User: The target is a DUF5067 domain-containing protein: MKKLLTALFILGGLLFACGKEGNQITQAEGVKKIEADGAMAFDFHHEQGEARTADIWIETYESGQTVDEPIASMLTFAETAEVQSMQVLMDYGKHGLRKNEITLVTPTEELETVDELDSLEGVTFKGQHSIYLSYENLAPNKEVIIGVMTFEASEQSTVKEQLDALLTDDLDPTTLDVDQLGLADIPLAYVIKAQFK

The starting design is an 85-residue minibinder: MFRVYIALKNKKQLIYVPEKESFEEIKEAAIEAIELYRFLDEEEKKEIIEKIKEHKDENGKEIEFDGVIIIFEYANGEKVKVRVR

Where do they meet?

Advisor: The binder's second strand pairs with the target backbone around M74 and T76, and its fifth with the acidic stretch around target E110 and E112. Binder R38 and F39 rest against target W57. All structures and binding effects here come from prediction, not laboratory measurement.

User: What does L14R/V80P do to the binder?

Advisor: It is expected to be a stronger binder and becomes the running best. In the second strand, R14 gains a salt bridge to target E109, and its backbone pairing moves from target M74 to A72. Loop residue P80, lacking an amide hydrogen, loses valine's backbone bond to target E110. The pose shifts, and neither swap can be credited alone.

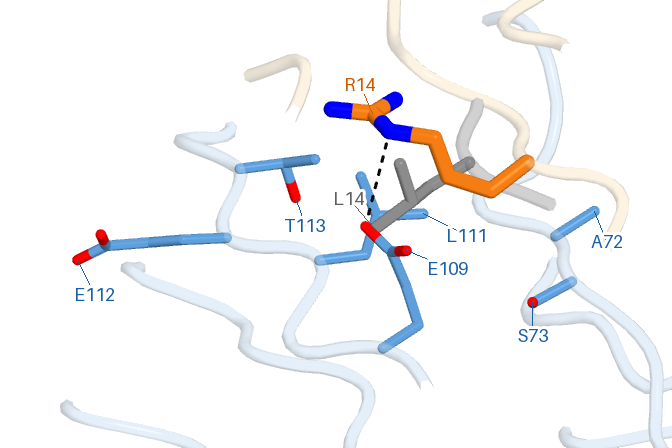
L14R near target A72, S73, E109 and L111, with the old side chain gray, the new one orange and target residues blue. The close-ups each come from a single predicted structure, whose polar contacts are dashed; the text goes by what most predictions agree on, which may be fewer bonds.

User: And the loop swap K9P?

Advisor: It ranks far lower. K9 only grazes target E69, yet proline leaves no reliable pose, perhaps because it constrains the loop leading into the second strand.

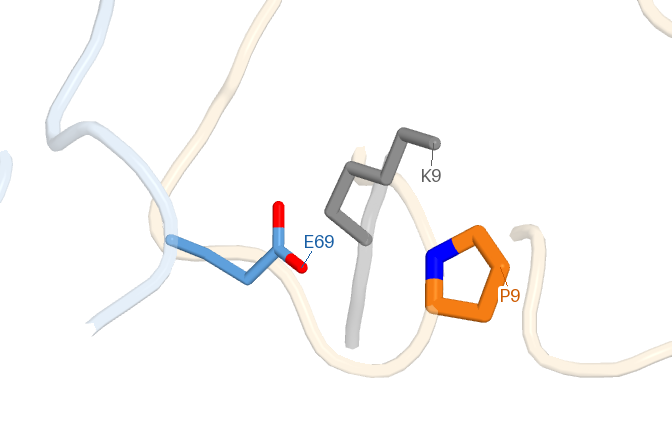
K9P beside target E69.

User: What about R14K/R38E?

Advisor: The calculation strongly disfavors it, finding no convincing placement. Lysine keeps the charge at 14, but glutamate reverses it in the loop where R38 pairs with target E143. Repulsion is plausible, though the swaps are not separated.

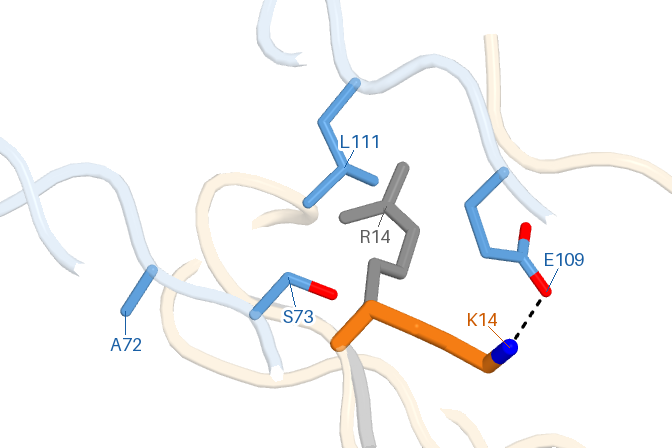
R14K near target A72, S73, E109 and L111.

User: How does D41S fare?

Advisor: It is predicted to be helpful and is carried forward. Neither side chain at this loop position makes steady target contact, so the effect seems indirect, possibly from shedding negative charge near an acidic partner. The pose shifts, bringing binder Y16 against target E109 and binder Y37 against target M74.

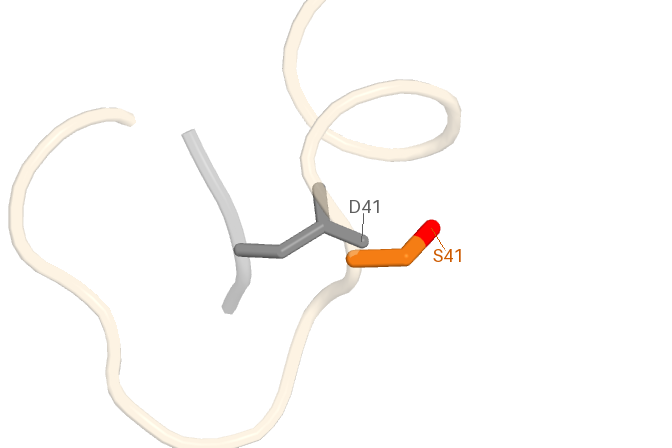
D41S, with no target residue close enough to draw.

User: What happens with K12A/F39L?

Advisor: The predicted effect is strongly negative, with no dependable pose. Alanine cannot form the salt bridge from second-strand K12 to target D68. Leucine removes the loop's aromatic ring that sits against target W57, P70 and A72. Either loss could matter.

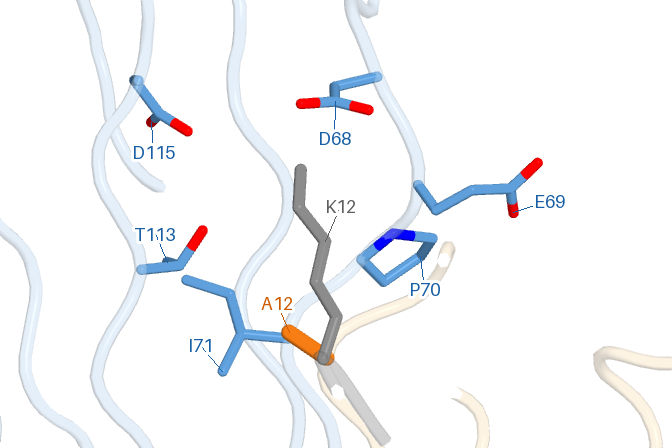
K12A, laid onto the earlier pose, near target D68, E69 and D115.

User: And K11V/V84E?

Advisor: It ranks much lower. Loop residue 11 goes from no steady contact to brushing target L111, while fifth-strand residue 84 has none before or after. Binder Y16 loses target E109, but the contacts do not clearly explain the drop.

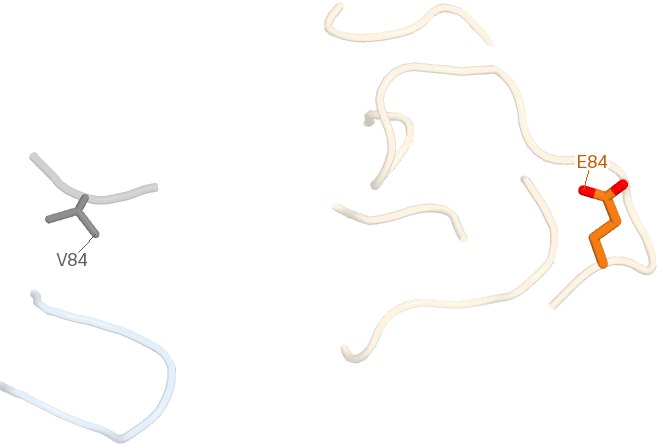
V84E, with the old binder laid onto the new pose and no target residue close enough to draw.

User: What does R14I do?

Advisor: It is expected to be a much weaker binder. Isoleucine lies against target E112 and T113, and its backbone pairs with target M74 instead of A72. Binder K12 also loses its bond to A72, suggesting the strand has slipped.

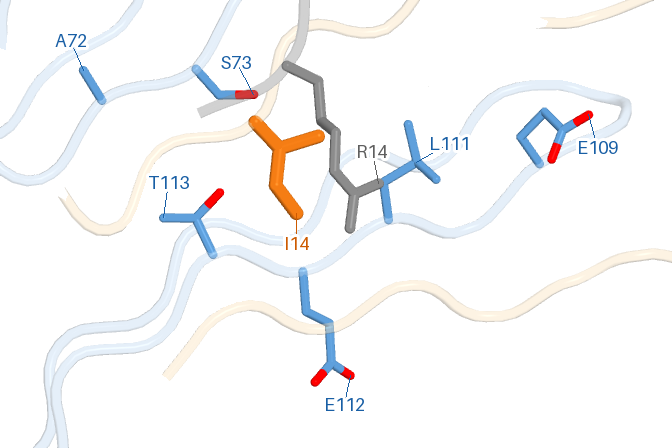
R14I near target A72, S73, E112 and T113.

User: And R14I/I69K?

Advisor: This is heavily disfavored by the calculation. I14 keeps the backbone bond to target A72 and touches T113, so slippage cannot be the whole story. Binder position 69, in the fourth strand, has no steady target contact either way, leaving the cause unclear.

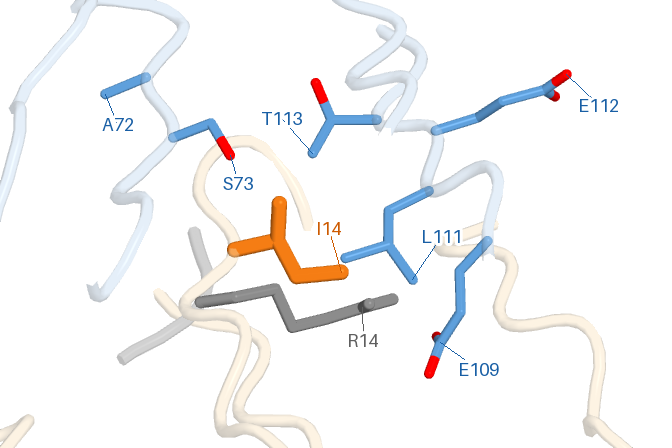
R14I near target A72, S73 and T113.

User: How about R14I/A33L?

Advisor: It ranks higher and becomes the running best. On the first helix, leucine reaches target M74 and T76, where alanine makes no steady contact. I14 retains the bond to target A72 and settles against E109 and L111. Since R14I alone ranks far lower, A33L makes the difference here, probably by adding a hydrophobic support that steadies the strand.

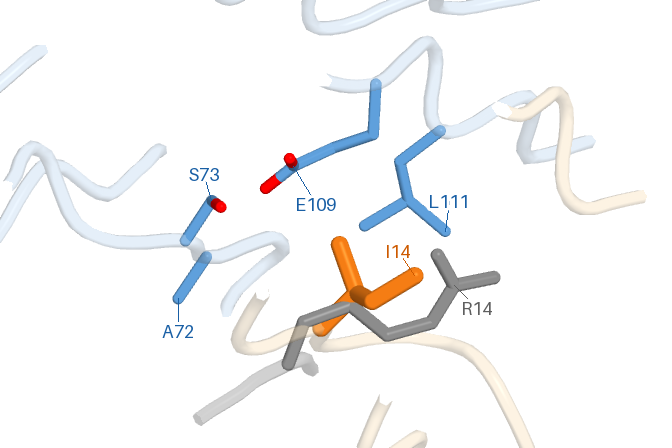
R14I near target A72, S73, E109 and L111.

User: What about Q13E/R85L?

Advisor: The pair is predicted to be very harmful. Second-strand E13 loses glutamine's hydrogen bond to the backbone of target P70, and terminal L85 loses the salt bridge to target E112. The pose shifts, and binder K12 and I14 stop pairing with target A72.

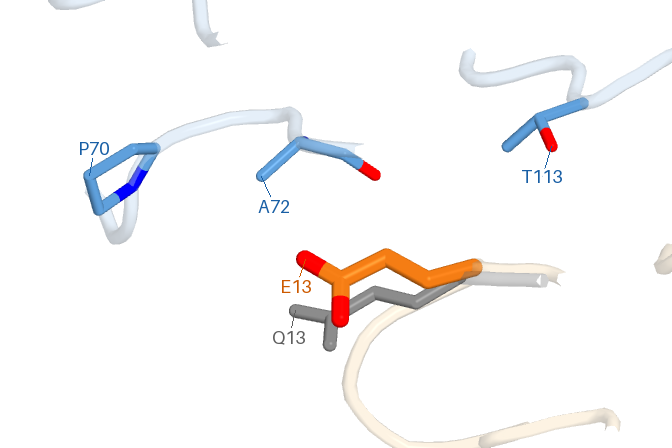
Q13E near target P70, A72 and T113, with the old binder laid onto the new pose.

User: And L36N, on the first helix?

Advisor: The predicted effect is large and negative. The backbone bond to target K197 survives, but binder L33 loses target T76 and binder Y37 loses target M74. Leucine's nonpolar bulk may help seat this helix.

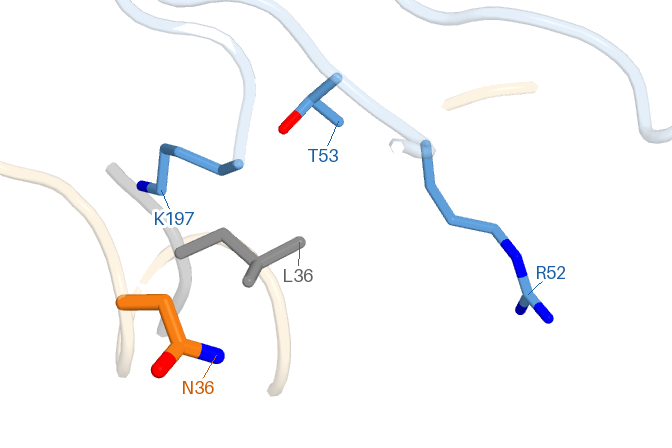
L36N near target R52, T53 and K197.

User: What does R83V/V84N do?

Advisor: It ranks lower. Both fifth-strand positions let go: R83's salt bridge to target E112 disappears, as do V84's backbone bonds to target E110 and E112 and its contact with L111. Asparagine suits strands less than valine, which may contribute.

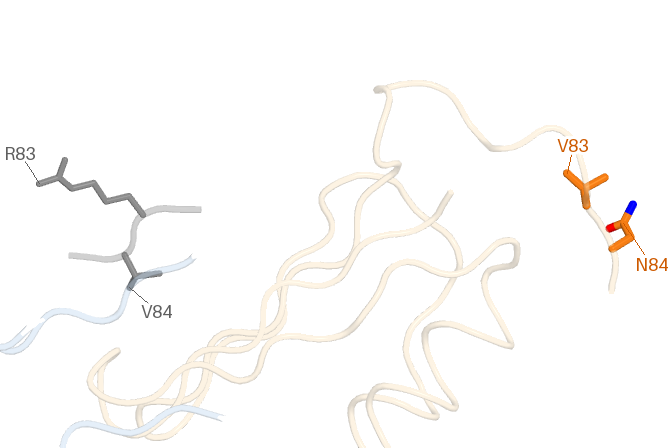
R83V/V84N, with the old binder laid onto the new pose and no target residue close enough to draw.

User: How does Y16K/R85E fare?

Advisor: A much weaker binder is expected. Second-strand residue 16 trades target T108 for E109, without forming a salt bridge. E85 loses arginine's pairing with target E112, and like charges may repel there.

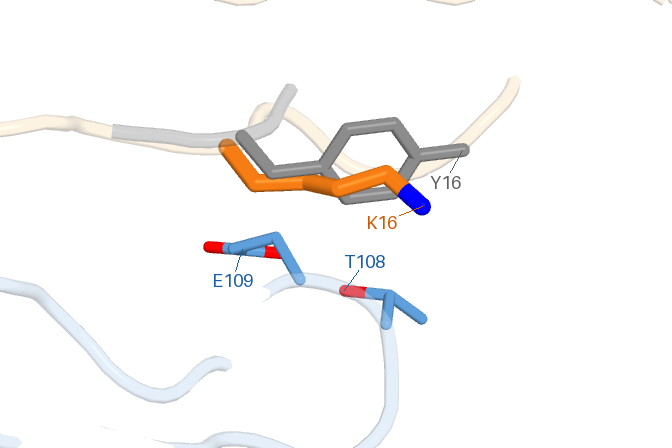
Y16K near target T108 and E109.

User: And P80Q?

Advisor: The calculation disfavors it sharply. Proline merely skims target T108, and glutamine only brushes E109, E110 and L111. Yet the pose shifts and binder K12 loses its bond to target A72, so proline may act by shaping the loop.

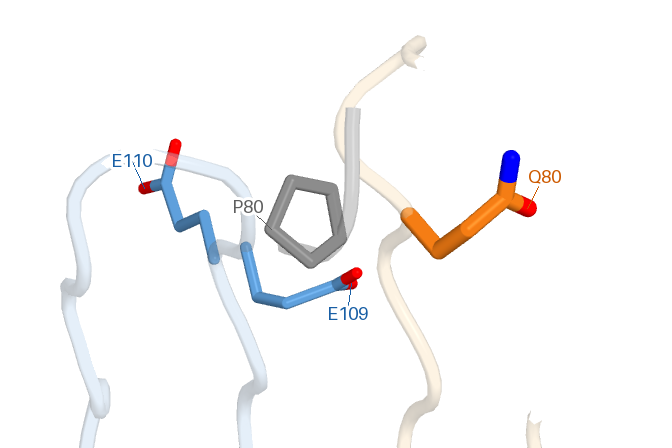
P80Q near target E109 and E110, with the old binder laid onto the new pose.

User: What about Y16H/L33F?

Advisor: It ranks far lower. F33 keeps target M74 and T76 and adds T53, while residue 16 moves from target T108 to L111. The pose shifts, pulling binder I14 off target E109 and L111. The larger ring may displace the strand, but histidine could also be responsible.

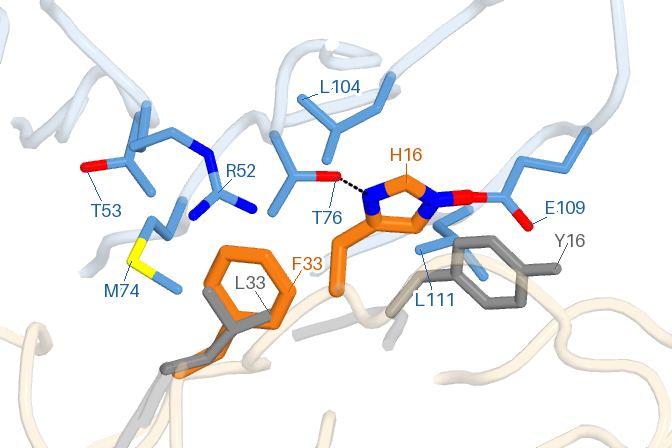
Y16H/L33F near target T53, M74, T76 and L111.

User: And Q13E by itself?

Advisor: It is predicted to be very harmful, with no trustworthy pose. Glutamine donates a hydrogen bond to the backbone of target P70, which glutamate's carboxylate cannot do. This swap alone could account for the Q13E/R85L result.

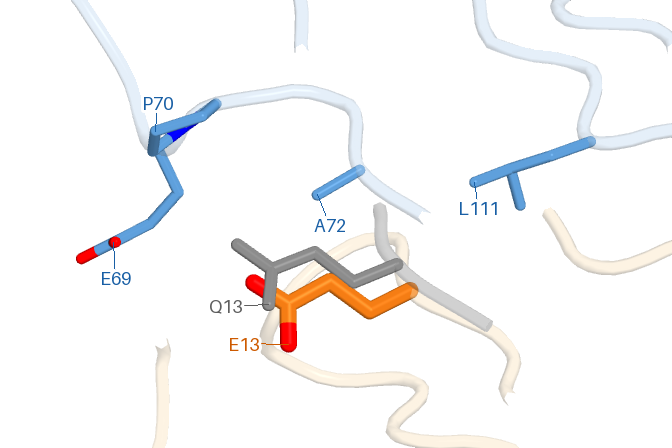
Q13E near target E69, P70 and A72.

User: What does L33Y/V84N do?

Advisor: The predicted effect is negative. Y33 keeps target M74 but exchanges T76 for T53. N84 holds its backbone bond to target E112 while losing E110 and L111. Both steps containing V84N rank lower, though neither isolates it.

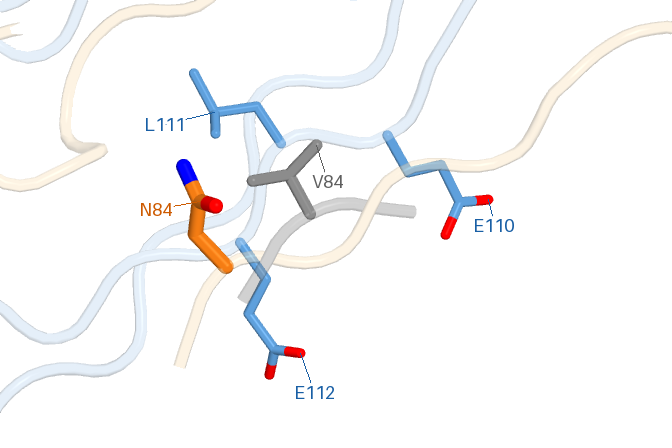
V84N near target E110, L111 and E112.

User: Which design comes out best overall?

Advisor: The one from the R14I/A33L step, carrying L14I/A33L/D41S/V80P relative to the start. It ranks far higher than the starting design, with a confidently predicted interface.

Its sequence is: MFRVYIALKNKKQIIYVPEKESFEEIKEAAIELIELYRFLSEEEKKEIIEKIKEHKDENGKEIEFDGVIIIFEYANGEKPKVRVR

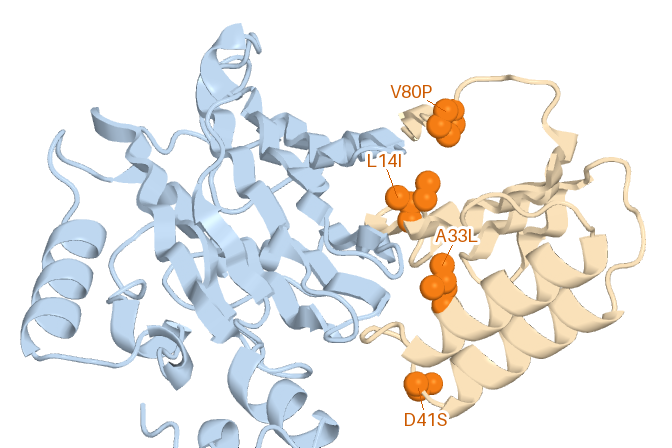
The final complex, with the target pale blue, the binder pale orange and side chains differing from the start as orange spheres.

User: So what does this target want from a binder?

Advisor: The predictions favor two paired strands: binder K12 and I14 bonding to the backbone of target A72, and binder V82 and V84 along target T108 to E112. They favor a hydrogen-bond donor at binder 13 and leucine at 33 against target M74 and T76, with isoleucine at 14 favored only alongside that leucine. Binder L36, S41 and P80 appear to help indirectly.

The best model also uses positive side chains, with binder K12 facing target D115, R38 facing target E143, and R83 and R85 facing target E112, while aromatic binder F39 rests on target W57. These were changed only in pairs, so their individual importance is less certain.

The predictions argue against binder swaps K9P, Q13E, L36N and P80Q. More tentatively, they disfavor aromatic rings at 33, replacing Y16, polar residues at 84, and new negative charges facing this acidic surface.